An arginine stands beside a patch of exposed leucines on a helix of the target, a YlxQ family RNA-binding protein from Bacillales. The binder is a nanobody, numbered sequentially along its chain. All structures and effects described here are predicted, and none rests on measurement.

Target sequence: MKVGREKWISLLGLAARARELVSGEELVINDIRRKNVYLVLISADASAATAKKIQDKCQHYDIPYKVGADRFVLGSAIGKAERVVIGVKSKGFAGKISDLMDQ

Starting nanobody: QVQLQESGGGLVQAGGSLRLSCAASGSTSNIIAMGWYRQAPGKEREFVATILNDGFTIYADSVKGRFTISRDNAKNTVYLQMNSLKPEDTAVYYCAVFRLLSPESLGVYLYWGQGTQVTVSS

That arginine is the target's R17, and the leucines are L11 and L14. The nanobody's framework meets target R17, A18, R19 and F93, its CDR2 lies against K96, and its CDR3 reaches across L14 to R5. Each trial swaps binder residues in the incumbent, the best design so far.

## Trial 1: T50L and F98Y

The predicted change in binding for T50L with F98Y is negligible, and the incumbent stays. In CDR2, leucine fills out threonine's marginal contact with target L14 and F93. In CDR3, tyrosine keeps L14 and reaches R17. Binder I32 loses L14, however, which may offset the added packing.

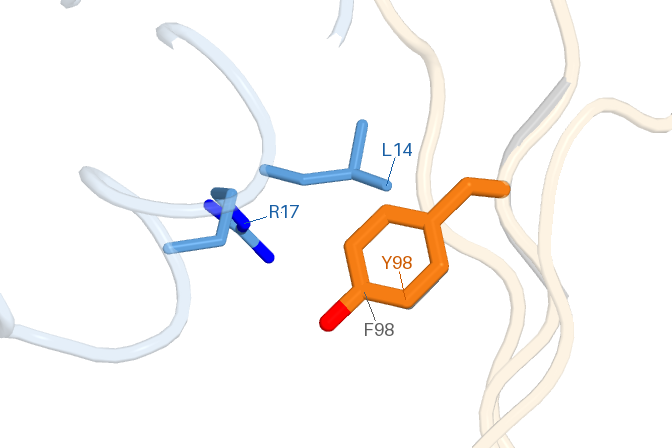
F98Y beside target L14 and R17, with the old side chain gray, the new one orange and target residues blue. The close-ups each come from a single predicted structure, whose polar contacts are dashed; only those that persist from model to model count as bonds in the text.

## Trial 2: F56D, I58L and F98N

With F56D, I58L and F98N, predicted affinity falls far below the incumbent's. No reliable pose emerges. Originally binder F56 lies against target K96, I58 against G92 and F93, and F98 against L14. Removing two aromatic rings plausibly costs nonpolar cover, but the swaps cannot be judged separately.

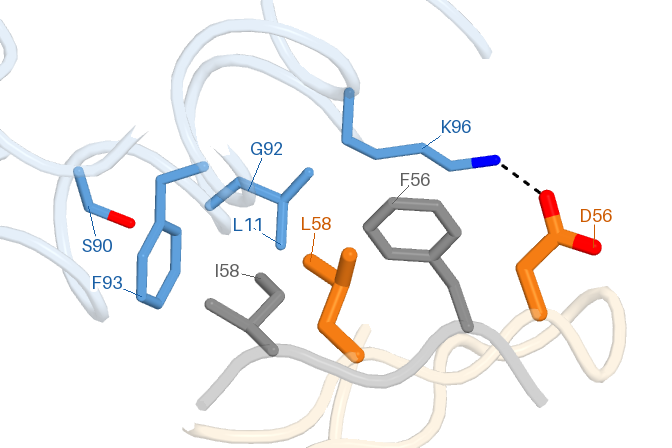
I58L and F56D near target G92, F93 and K96.

## Trial 3: F98D

Given F98D alone, binding is expected to improve, and this variant becomes the incumbent. Aspartate still touches target L14 and adds a salt bridge to R17. That charge pair apparently outweighs the loss of binder I32's packing on L14 and of the backbone hydrogen bonds from S105 and L106 to target R5.

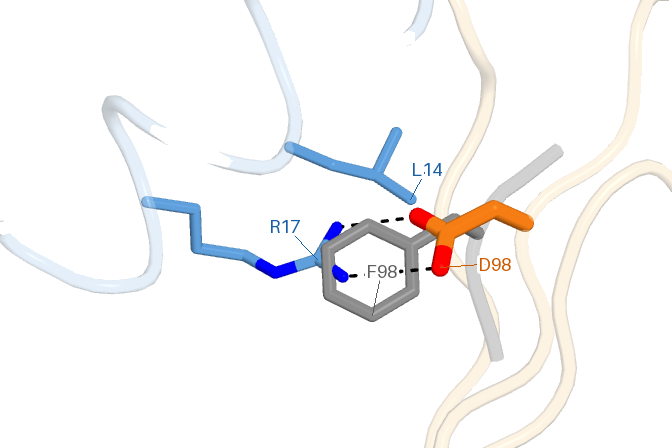
F98D with target L14 and R17.

## Trial 4: A33V

For A33V, the predicted change is a large decrease in binding, so alanine stays. This CDR1 residue only grazes target L14, and with valine the complex cannot be placed with confidence. A branched side chain may crowd the interface or disturb the nanobody itself.

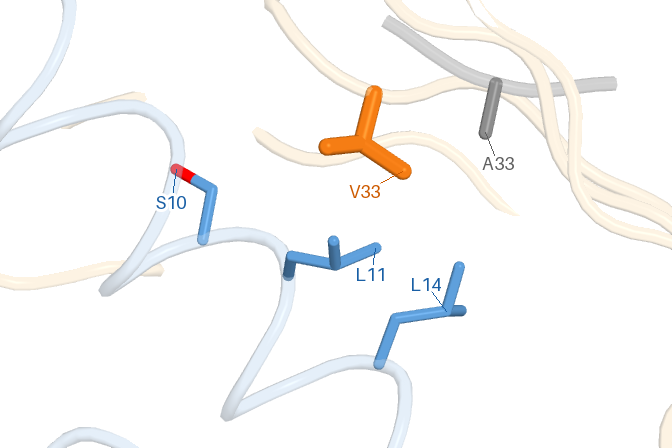
A33V near target S10, L11 and L14.

## Trial 5: I32R, L52Q and L106F

The variant carrying I32R, L52Q and L106F has a much lower predicted affinity and is dropped. Its pose is uncertain. In the incumbent, I32 brushes target S10 and L14, L52 rests on L11 and K96, and L106 meets E6 and I9. Bringing polar groups toward the target's leucines is one possible cause.

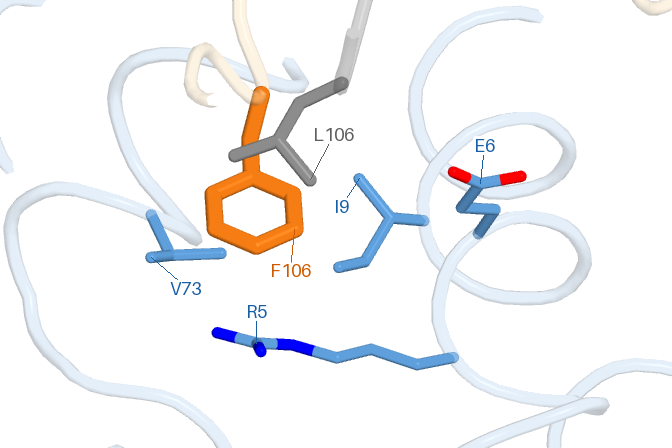
L106F near target R5, E6, I9 and V73.

## Trial 6: D98L and V108W

Given D98L and V108W, expected binding is greatly diminished, and the incumbent stands. Leucine touches target S10 and L14 but cannot form the R17 salt bridge. Tryptophan keeps S10 and trades valine's L14 contact for G13 and A77. Binder R45 also loses a backbone hydrogen bond to target R19. New packing by binder I32, T50 and L100 evidently fails to compensate.

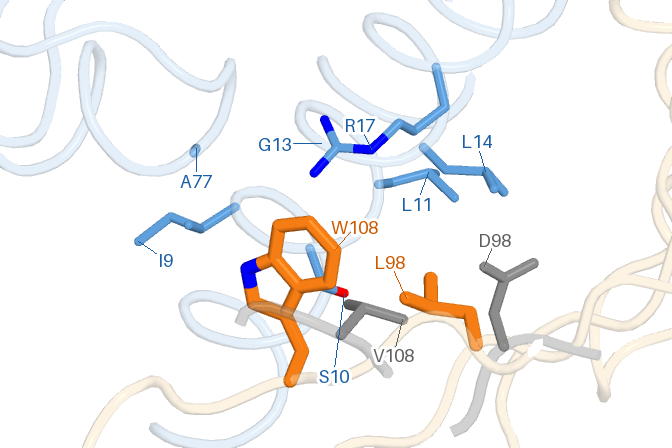
V108W and D98L with target S10, G13, L14, R17 and A77.

## Trial 7: L52F, E104D and L110Q

The computed effect of L52F, E104D and L110Q is a steep drop in binding, and none is kept. The variant has no dependable pose. Beforehand, binder E104 has no steady partner, L110 lies against target R17, and L52 sits between L11 and K96. A rigid ring might fit that last space poorly, though this remains conjecture.

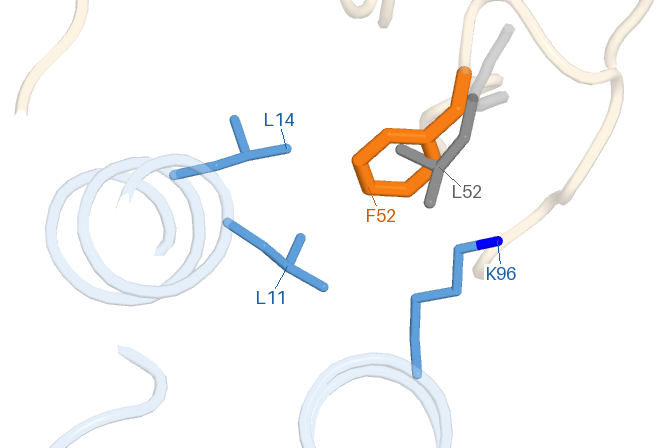
L52F near target L11, L14 and K96.

## Trial 8: D98F, S105T and Y109K

With D98F, S105T and Y109K, modelled affinity falls sharply, and the incumbent remains. Phenylalanine packs against target L14 and R17, and binder A33 gains L14, but the salt bridge disappears. That loss is the likeliest explanation. Positions 105 and 109 make no steady target contact before or after, although they could affect the loop's shape.

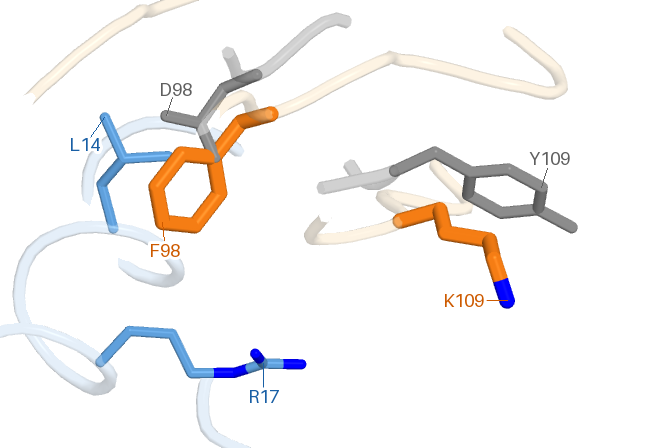
D98F and Y109K, shown with target L14 and R17.

## Trial 9: L106Y and V108L

Given L106Y and V108L, binding is predicted to improve, and both enter the incumbent. Position 106 exchanges target E6 for V73, keeps I9, and gains a backbone hydrogen bond to S10. Leucine at 108 covers S10 and L14, as valine did. The larger side chains may fit this partly nonpolar surface more closely, but their contributions are not separated.

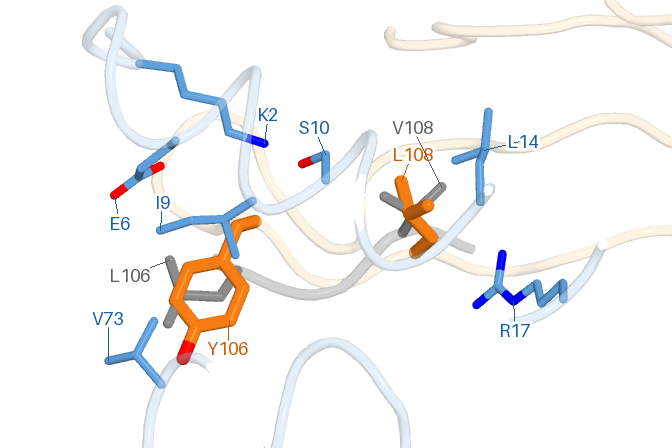
L106Y and V108L with target I9, S10, L14 and V73.

## Trial 10: E104Q, L108I and Y109F

The predicted change for E104Q, L108I and Y109F is a decrease in binding, so they are set aside. Isoleucine keeps leucine's contacts with target S10 and L14 and adds G13, while positions 104 and 109 still lack steady partners. The contacts do not explain the decline.

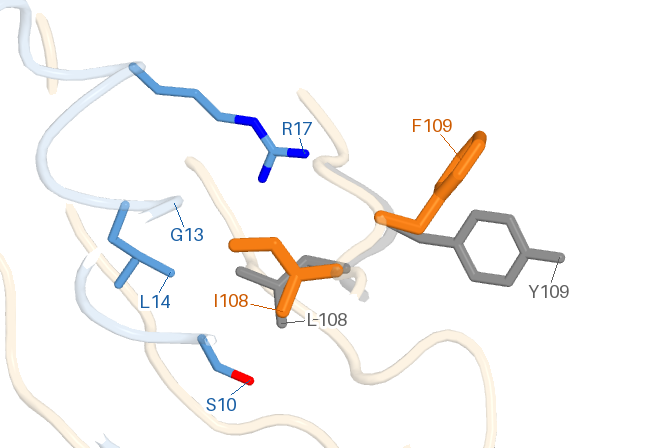
L108I and Y109F, shown with target S10, G13, L14 and R17.

## Trial 11: I32M, L52Y and S105G

The variant with I32M, L52Y and S105G falls well short of the incumbent in predicted affinity and is discarded. No trustworthy pose is found. Of the original residues, I32 only skims target S10 and L14, and S105 has no steady contact. Suspicion therefore falls again on replacing L52 beside target L11 and K96, though glycine could also loosen CDR3.

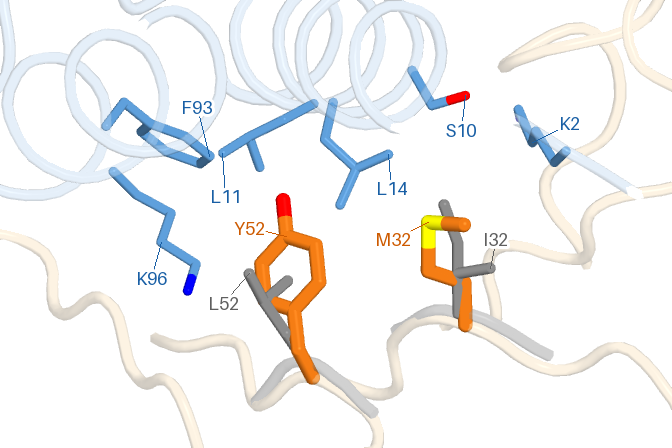
L52Y and I32M, laid onto the earlier design's pose, near target S10, L11, L14 and K96.

## Trial 12: I32F, G107L and L110T

Given I32F, G107L and L110T, expected binding improves, and all three are carried forward. Phenylalanine spreads over target K7, S10, L11 and L14, a surface isoleucine hardly reached. Threonine replaces leucine's packing against R17 with a hydrogen bond. Position 107 still has no steady contact, and binder Y37 loses target A18. Both the broader cover and the polar partner for R17 could contribute.

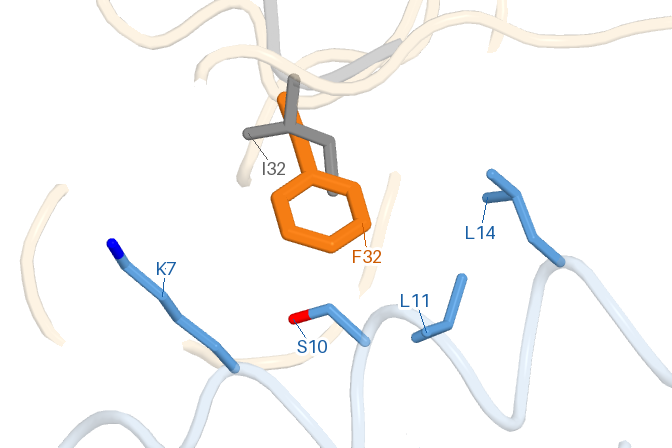
I32F with target K7, S10, L11 and L14.

## Trial 13: F32L, L52S and D54G

For F32L, L52S and D54G, the predicted change is a large loss of binding, and the incumbent holds. Leucine at 32 retains only target S10, serine leaves L11 and K96, and glycine gives up the K96 salt bridge. Target R17 also loses its contacts with binder D98 and W112 and its hydrogen bond with Y37. Despite some new packing elsewhere, the smaller side chains seem to unsettle the wider interface.

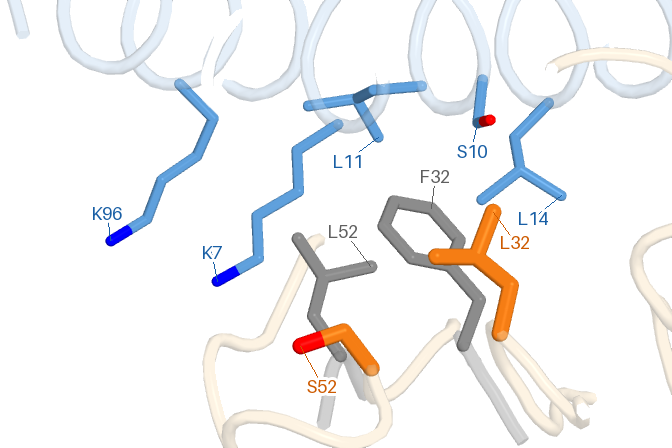
F32L and L52S with target K7, S10, L11, L14 and K96.

## Trial 14: F32Y and L100W

With F32Y and L100W, predicted affinity roughly matches that of the incumbent, which is retained. Tyrosine keeps target S10 and L14 but lets go of K7 and L11. Tryptophan, replacing a leucine that hardly reaches S10, hydrogen-bonds to it and lies against K7. Gains and losses may cancel.

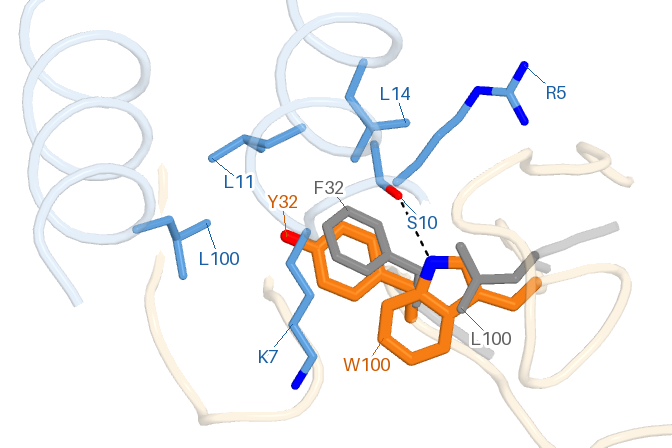
F32Y and L100W with target K7, S10, L11 and L14.

## Trial 15: E104S, Y106D and T110Q

Given E104S, Y106D and T110Q, expected binding is essentially unaltered, and the incumbent stays. Aspartate gives up target V73 but keeps I9 and the S10 hydrogen bond, adding a salt bridge to K2 and a hydrogen bond to the E6 backbone. Serine leaves G4 and grazes R5, while glutamine packs against R17 without threonine's hydrogen bond. Binder F32 also loses K7 and L14. The new polar contacts appear to balance these losses.

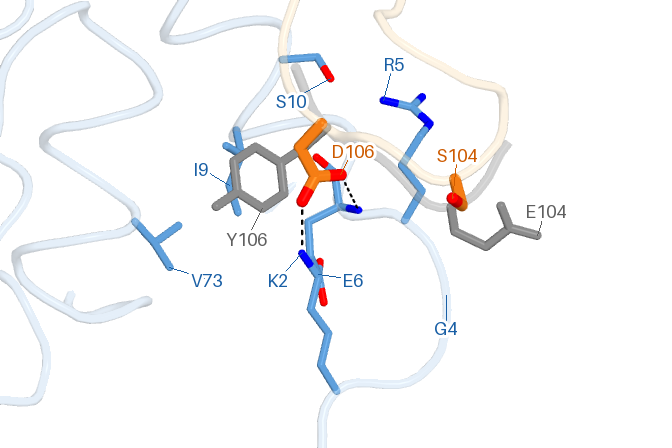
Y106D and E104S with target K2, G4, R5, E6, I9, S10 and V73.

## Trial 16: D54E

The predicted change in binding for D54E is negligible, so aspartate remains. Either acid forms a salt bridge with target K96, whose flexible side chain presumably accommodates the extra length.

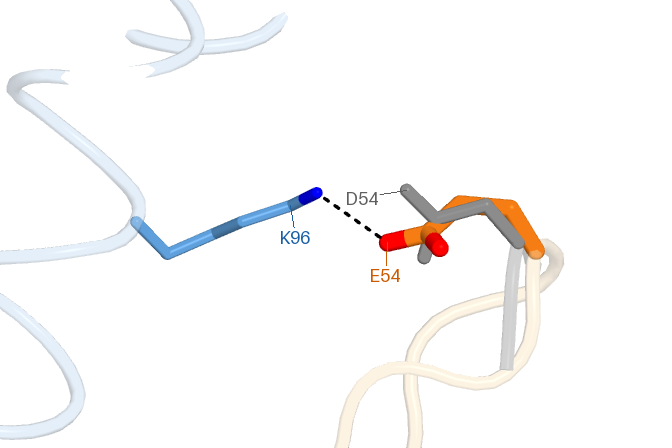
D54E with target K96.

## What the target asks of a binder

The best design comes from trial 12 and carries I32F, F98D, L106Y, G107L, V108L and L110T. It has a confidently modelled interface and is predicted to bind far better than the start.

Final nanobody: QVQLQESGGGLVQAGGSLRLSCAASGSTSNIFAMGWYRQAPGKEREFVATILNDGFTIYADSVKGRFTISRDNAKNTVYLQMNSLKPEDTAVYYCAVDRLLSPESYLLYTYWGQGTQVTVSS

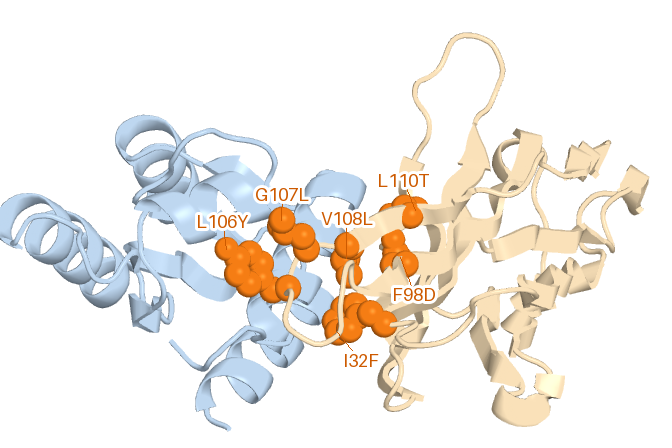
The final complex, with the target pale blue, the binder pale orange and side chains that differ from the start as orange spheres.

The predictions favor polar partners for target R17, above all aspartate at binder position 98, the only improvement isolated by a single swap. Binder Y37 and T110 add hydrogen bonds there, and W112 adds packing. Acids also suit the other basic residues, with binder E44 facing R19 and either aspartate or glutamate at 54 facing K96.

Around target L11, L14 and F93, the predictions favor fitted nonpolar side chains: an aromatic ring at 32, leucines at 52 and 108, and the original F47, F56 and I58. Position 106 is more permissive, accepting tyrosine or, with accompanying swaps, aspartate.

The predictions argue against valine at 33, giving up the acid at 98, and replacing L52. Every variant lacking that leucine fares far worse, although each carries other swaps as well.